# Designing a nanobody against phosphoglycolate phosphatase

Our target was phosphoglycolate phosphatase from Gammaproteobacteria.

Target sequence: MLGKPKGILFDLDGTLLDTARDLGNALNWVLSCHQQPTCEYEVYRNIASDGSQGLLEIGFGQRLAQFDLDTLKAQFLARYEQQICIDTVSFDGVTTLIDGLNSANIPWGIVTNKPQWLTELLLPHFTEFDACKVVVSGDTLAKRKPHPLPLTYAADVIDIAPEHIWYIGDAKRDIDAAKAANMTSVVANYGYIGPEHQASSWNADLYIDQPQTILQHL

Starting nanobody, numbered sequentially along the chain rather than by an antibody scheme: QVQLQESGGGLEQAGDSLRLSCAASGLNLIFARMGWFRQAPGKEREFVAYIYMYYGSTYYTNSVKGRFTISRDNAKNTVYLQMNSLKPEDTAVYYCARVASTIPSELLKRAAYWGQGTQVTVSS

In silico complex, binder last:
């Protein structure tokens, strides 16, 4: 039986926020600008957490070698910036979970590989996150996930020993980071995970299908 | 419950300066954008400026750029609007609010935690 968490840290994309459609829209805009076929949601959803690199790779496929990748990334990020929160919503059950944490006075924060400039544009759209205690973005520190530094830094900010913190994420890098930080590792199965990821092989401490399941452990 | 309280309004002459304050209570809004809006007599409420409380970045409507400065003090959970070179057209009730969206058509619609407002009157 897992011990009760005294603090919780979350990944953002694919864990708190369903960002895939806005990311895919930016991908499809770039594809269209280069007269390439657009990419369906079902194709890009499960790699949405891999950022501009992964999305451009899946969208352009083998044709990617014909283009300047840095130019495509810049176009992708500029378009995403312009339309940062058109279809992005919190996942079902996230508002219930966050309200429960706030009511129980359990401090929580966000650790994401998303760049700070995009995080600062996106996150304020969600007033349900106003009680957040710490935000660590992909370029906030010298290292990002799967390195444990962003997690141990966030633990220091909320002043809770890592062994009493749960980290929730939807990618192997999240589980690897949590283990390296001596935190409880939790997989968000509802996130951007497909069969190809074989998430059961990540050997996380807990797998959740709905965000609010965490409230049962408080 | 989050509450915002504006202060510092008053009667000024054109060319003078005035500083407004907005104190937040009930929650520390460190990762939010906070902003100022204003409503002149007979007009719709309009956006003036916002600041990201943690990151410090700012944005201003064109009519106040170079004259108004938004700032914050996170230790006091407070936002300020320094209004220099006041003009009669700056006469309005000034409101503090949390800014959720940066999209121009949504700035007003999605603003939250509205304060009661403070009157600024600028005579010629």
């Amino acid at each position: 039986m897992l011990g009760k968490p005294k603090g919780i840290l979350f990944d953002l994309d694919g864990t708190l926020l369903d960002t895939a459609r806005d990311l895919g829209n930016a991908l499809n805009w770039v594809l269209s600008c280069h007269q390439q076929p657009t990419c369906e949601y079902e194709v890009y959803r499960n790699i949405a957490s891999d950022g501009s690199q992964g999305l451009l790779e899946i969208g352009f496929g083998q044709r990617l070698a014909q283009f300047d990748l840095d130019t495509l990334k810049a176009q992708f990020l500029a378009r995403y910036e312009q339309q940062i929160c058109i279809d992005t919503v919190s996942f079902d059950g996230v508002t219930t979970l966050i309200d429960g944490l706030n009511s129980a006075n359990i401090p929580w924060g966000i650790v994401t590989n998303k760049p700070q400039w995009l995080t600062e544009l996106l996150l304020p759209h969600f007033t349900e996150f106003d009680a957040c205690k710490v935000v660590v973005s992909g370029d906030t520190l010298a290292k990002r996930k799967p390195h444990p530094l962003p997690l141990t830094y966030a633990a220091d900010v909320i002043d809770i020993a890592p062994e009493h913190i749960w980290y929730i994420g939807d990618a192997k890098r999240d589980i690897d980071a949590a283990k390296a930080a001596n935190m409880t590792s939790v997989v968000a199965n509802y996130g951007y995970i497909g069969p190809e990821h074989q998430a059961s092989s990540w050997n996380a401490d807990l797998y959740i299908d709905q965000p609010q399941t965490i409230l049962q452990h408080l | 419950q989050v509450q915002l309280q504006e202060s510092g309004g008053g009667l000024e002459q054109a060319g003078d300066s005035l500083r407004l304050s907005c104190a937040a209570s009930g929650l520390n809004l460190i990762f939010a954008r906070m902003g100022w809006f204003r409503q002149a007599p007979g007009k719709e409420r309009e956006f003036v400026a916002y600041i990201y409380m943690y990151y410090g970045s700012t944005y201003y409507t064109n009519s106040v750029k170079g004259r108004f400065t938004i700032s914050r003090d996170n230790a006091k959970n407070t936002v300020y609007l320094q209004m220099n070179s006041l003009k009669p057209e700056d006469t309005a009730v000034y409101y503090c609010a949390r800014v959720a969206s940066t999209i121009p058509s949504e700035l007003l619609k999605r603003a939250a935690y509205w304060g009661q407002g403070t009157q600024v009157t600028v005579s010629s």

Every structure here was a computed model, and every binding outcome was a prediction, not a measurement.

## 1. Phenylalanine in place of Ala32

We began in the nanobody's CDR1, with phenylalanine in place of Ala32, and predicted affinity fell sharply. The alanine had only grazed the target's Asp130. With phenylalanine, the model found no reliable way to seat the binder, perhaps because a spot that suited a methyl group had no room for a ring. The starting design remained our template, the best design so far.

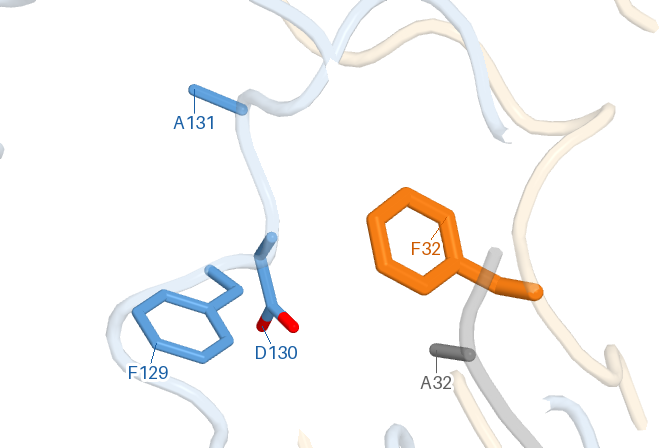
Phenylalanine in place of Ala32, near the target's Phe129, Asp130 and Ala131, with the old side chain gray, the new one orange and target residues blue. Dashes in these pictures mark polar contacts in a single prediction; a bond that most other predictions lack is treated as absent in the text.

## 2. Leucine in place of Arg98

Next came leucine in place of Arg98, in CDR3. Predicted affinity was far lower. Consider what that arginine had been doing: it hydrogen-bonded to the backbone of the target's Pro124, lay against Pro124, Thr127 and Asp130, and formed a salt bridge with Asp130. Leucine could offer neither the charge nor the hydrogen bond, which plausibly explained why no dependable complex emerged.

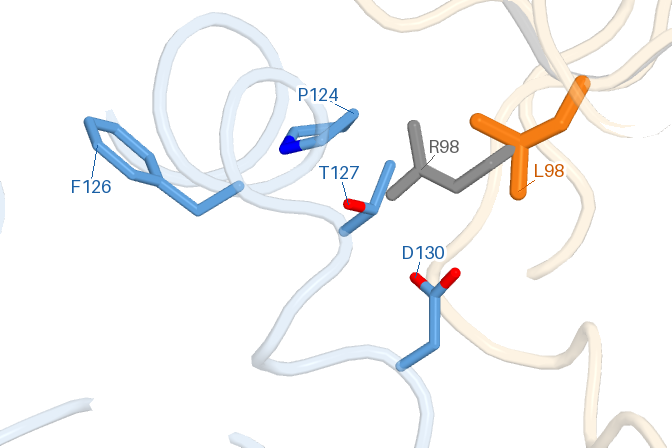
Leucine in place of Arg98, with the variant laid onto the earlier design's pose beside the target's Pro124, Phe126, Thr127 and Asp130.

## 3. Leucine in place of Phe31

Back in CDR1, leucine in place of Phe31 lowered predicted affinity. The phenylalanine had rested on the target's Val134 and Val135, whereas leucine touched Phe129, Cys132 and Val135. The binder's Arg33 and Tyr54 gained hydrogen bonds to the target backbone, but its Arg98 stopped packing on Pro124 and its Tyr113 lost a hydrogen bond to Asp130. Those CDR3 losses may have outweighed the gains, and the template stayed as it was.

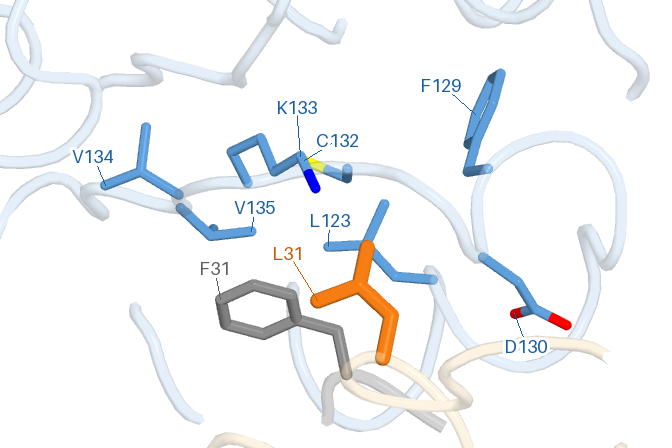
Leucine in place of Phe31, shown with the target's Leu123, Phe129, Asp130 and Cys132 through Val135.

## 4. Aspartate in place of Tyr55

In CDR2, aspartate in place of Tyr55 also gave a lower predicted affinity. The tyrosine had leaned on the target's Gln116 and Glu120. Aspartate put a negative charge close to that glutamate, so repulsion was a likely cause. Among other shifts, the binder's Tyr54 picked up contact with Glu120, while its Arg33 lost a hydrogen bond to the backbone of the target's Leu121.

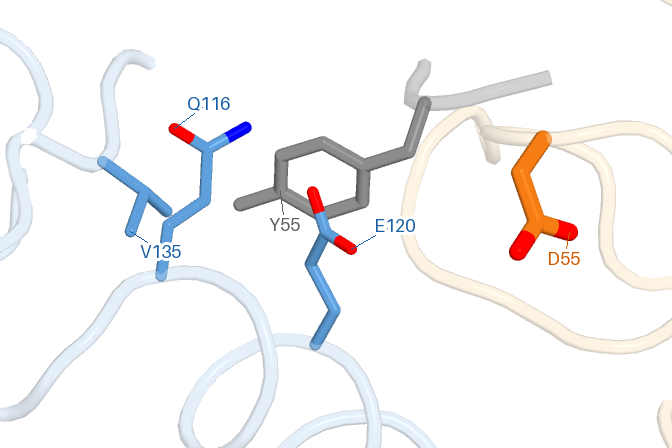
Aspartate in place of Tyr55, with the target's Gln116, Glu120 and Val135.

## 5. Aspartate in place of Tyr113

With aspartate in place of Tyr113, in CDR3, predicted affinity dropped steeply. The tyrosine had hydrogen-bonded to the target's Asp130, and the variant had no trustworthy binding pose. We could infer a double penalty: a hydrogen-bond donor was gone, and an acid had arrived near another acid.

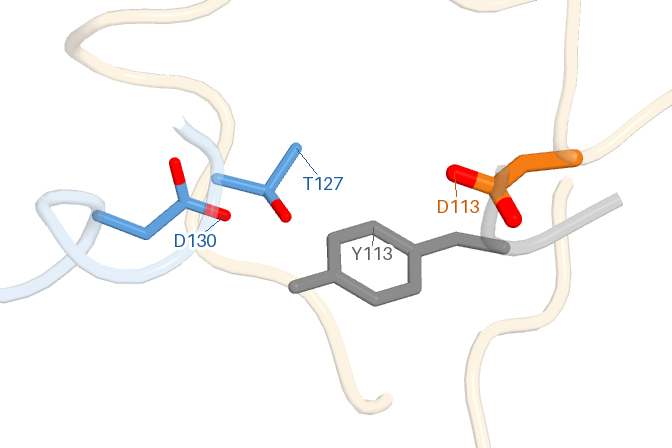
Aspartate in place of Tyr113, beside the target's Thr127 and Asp130.

## 6. Tyrosine in place of Arg33

Tyrosine in place of Arg33, in CDR1, left predicted affinity much lower. The arginine had lain against the target's Pro124 and hydrogen-bonded to the backbone of Leu121. No convincing complex was found with tyrosine. A stiff ring may have been a poor substitute for a long, flexible, charged side chain along this helix.

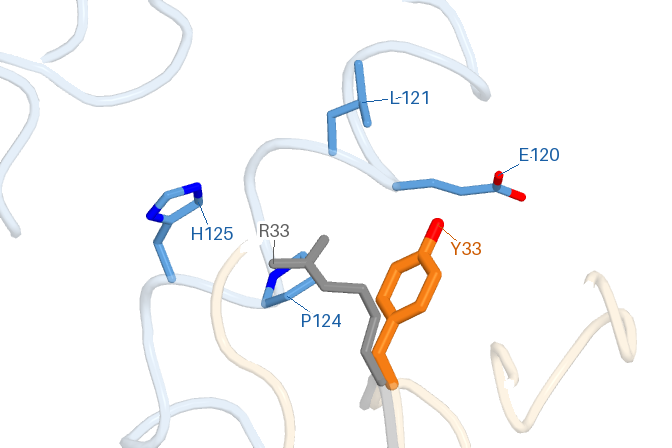
Tyrosine in place of Arg33, with the target's Glu120, Leu121, Pro124 and His125.

## 7. Glutamine in place of Phe31

We returned to CDR1 with glutamine in place of Phe31, and the loss in predicted affinity was large. The model could not place this binder with any certainty. Recall that phenylalanine had sat on the target's Val134 and Val135. A polar amide was probably ill suited to that greasy patch, since burying it would cost hydrogen bonds to water.

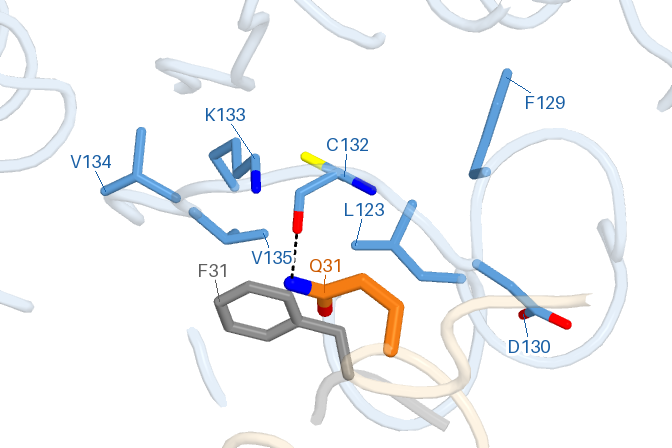
Glutamine in place of Phe31, shown with the target's Leu123, Phe129, Asp130 and Cys132 through Val135.

## 8. Threonine in place of Arg98

Threonine in place of Arg98 put predicted affinity far below the template's. As with leucine, the binding pose was left unresolved. Threonine was polar, but short and uncharged, so it could hardly link the target's Pro124 backbone and Asp130 as arginine had. Together, the two mutations suggested that this position needed both reach and positive charge.

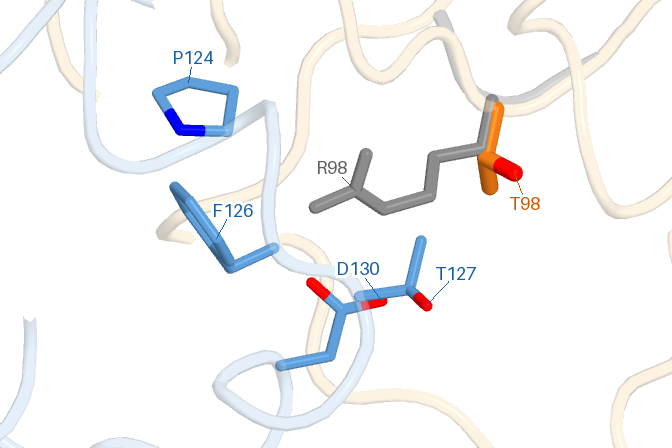
Threonine in place of Arg98, with the variant laid onto the earlier design's pose beside the target's Pro124, Phe126, Thr127 and Asp130.

## 9. Methionine in place of Phe31

Methionine in place of Phe31 raised predicted affinity, and this design became the template. Where phenylalanine had touched the target's Val134 and Val135, methionine settled against Asp130, Cys132 and Val135. Its backbone hydrogen-bonded to the backbone of Asp130, as did that of the binder's Ile30. The binder's Arg33 and Tyr52 also gained hydrogen bonds to the backbone of the target's Glu120.

There were costs: Leu27, Arg33 and Arg110 of the binder lost interactions with the target's Asp130, Leu121 and His125, respectively. So why methionine, rather than leucine or glutamine? One reading was that it alone was both nonpolar and unbranched, able to bend into the patch while the loop settled around it.

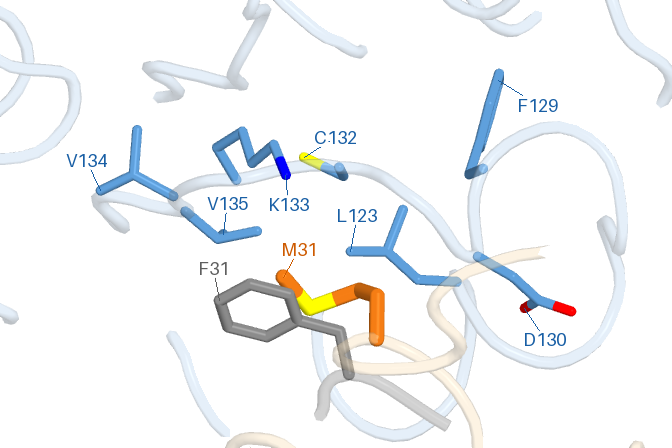
Methionine in place of Phe31, shown with the target's Leu123, Phe129, Asp130 and Cys132 through Val135.

## 10. Serine in place of Tyr54

On that template, serine in place of Tyr54, in CDR2, took predicted affinity higher again, and we carried it forward. The tyrosine had been touching the target's Val134 and hydrogen-bonding to the backbone of Val135. Serine sat against Glu120 instead.

Meanwhile, the binder's Met31 traded Asp130 for Glu120, its Tyr52 reached Leu121, and its Leu27 regained Asp130. Notice that the backbone hydrogen bonds from Ile30 and Met31 disappeared, so they were apparently dispensable. The smaller side chain may have let the loops fit the target's helix more closely.

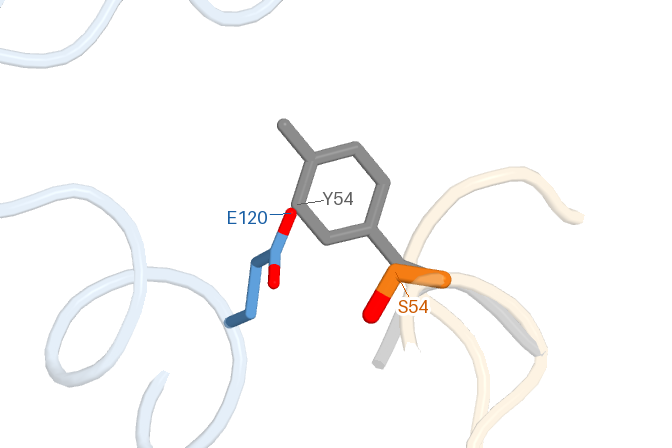
Serine in place of Tyr54, with the old binder laid onto the new pose beside the target's Glu120.

## 11. Asparagine in place of Leu29

Predicted affinity was far lower with asparagine in place of Leu29, in CDR1. The leucine had nestled against the target's Asp130, while asparagine made no lasting contact, and the whole binder shifted. Its Leu27, Met31 and Tyr52 came away from the target's Ala131, Glu120 and Leu121, respectively. Although it faced an acid, the leucine seemed to matter as a nonpolar support for the loop, and it stayed in the template.

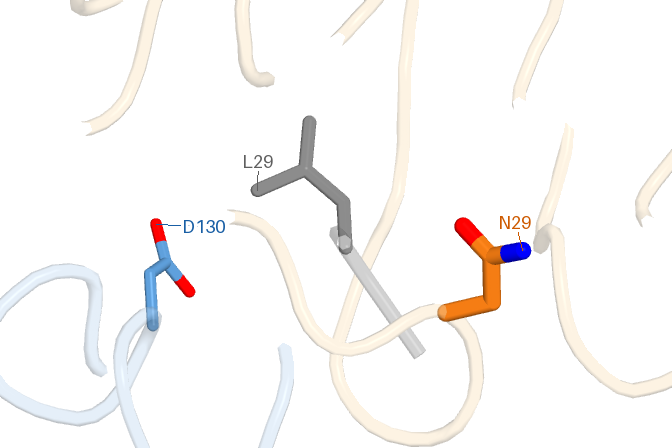
Asparagine in place of Leu29, near the target's Asp130.

## 12. Glutamine in place of Tyr52

Glutamine in place of Tyr52, in CDR2, reduced predicted affinity. The ring had covered the target's Leu121 and Pro124, and glutamine exchanged that for a hydrogen bond to the backbone of Glu120. The binder's Tyr113 gained contact with the target's Thr127, but its Leu27 and Leu29 slipped off Ala131 and Asp130. The new hydrogen bond apparently did not repay the lost packing, so we kept the tyrosine.

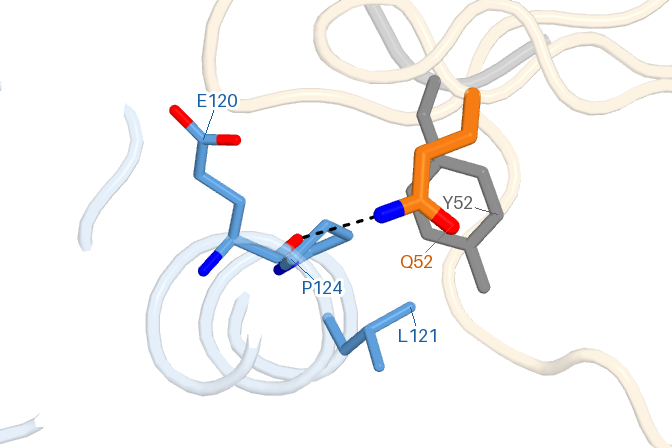
Glutamine in place of Tyr52, with the target's Glu120, Leu121 and Pro124.

## 13. Arginine in place of Tyr55

Arginine in place of Tyr55 gave a higher predicted affinity, making this design the new template. By then, the tyrosine was touching only the target's Glu120. Arginine kept that contact, extended along Leu121 and hydrogen-bonded to the backbone of Trp117. Remember that aspartate here had lowered predicted affinity. A positive charge probably suited the neighborhood of Glu120, although the model showed no salt bridge.

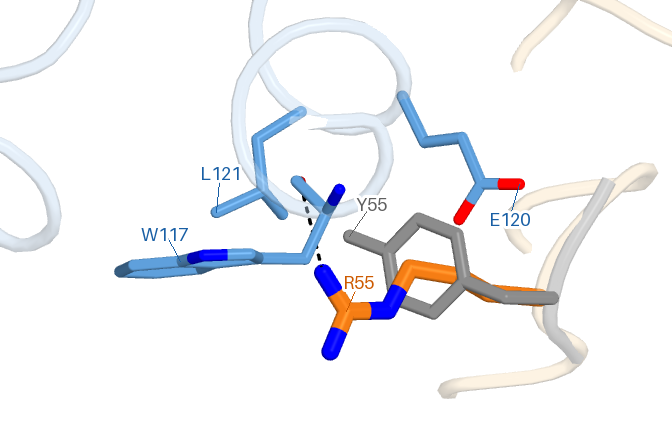
Arginine in place of Tyr55, with the target's Trp117, Glu120 and Leu121.

## 14. Isoleucine in place of Arg33

With isoleucine in place of Arg33, predicted affinity went down, and the template was unchanged. Both side chains lay against the target's Pro124, and the only loss was the contact between the binder's Leu29 and the target's Asp130. The contacts did not fully explain this result. As with tyrosine, arginine's charge or flexibility may have been missed.

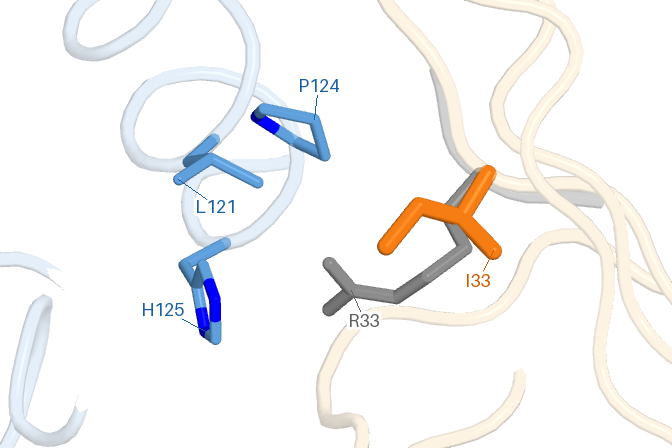
Isoleucine in place of Arg33, with the target's Leu121, Pro124 and His125.

## What this target wanted from a binder

The best design overall carried three mutations: methionine in place of Phe31, serine in place of Tyr54 and arginine in place of Tyr55. Its predicted affinity was far higher than the starting design's, and its interface was modelled with confidence.

Final nanobody sequence: QVQLQESGGGLEQAGDSLRLSCAASGLNLIMARMGWFRQAPGKEREFVAYIYMSRGSTYYTNSVKGRFTISRDNAKNTVYLQMNSLKPEDTAVYYCARVASTIPSELLKRAAYWGQGTQVTVSS

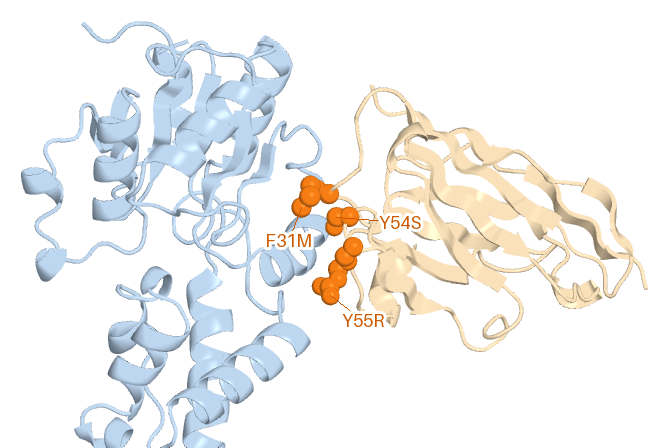
The whole final complex, with the target pale blue, the binder pale orange and the side chains that differ from the start as orange spheres.

So what should we take away? Around the target's Asp130 and Pro124, the predictions favored keeping the binder's Arg98, with its salt bridge and its hydrogen bond to the backbone, and Tyr113 as a hydrogen-bond donor. The binder's Ala100 and Arg110 hydrogen-bonded to the target's His125, though neither was varied.

In CDR1, they favored nonpolar Leu29, small Ala32, arginine at 33, and a flexible, nonpolar methionine at 31, which ended up against the target's Glu120, Leu123 and Val135. In CDR2, they favored an aromatic ring at 52 over the target's Leu121 and Pro124, a small serine at 54, and a long, positive side chain at 55 beside Glu120.

They weighed against acids near the target's Glu120 or Asp130, rings at binder positions 32 and 33, polar amides at 29, 31 and 52, and shorter, uncharged replacements for Arg33 or Arg98.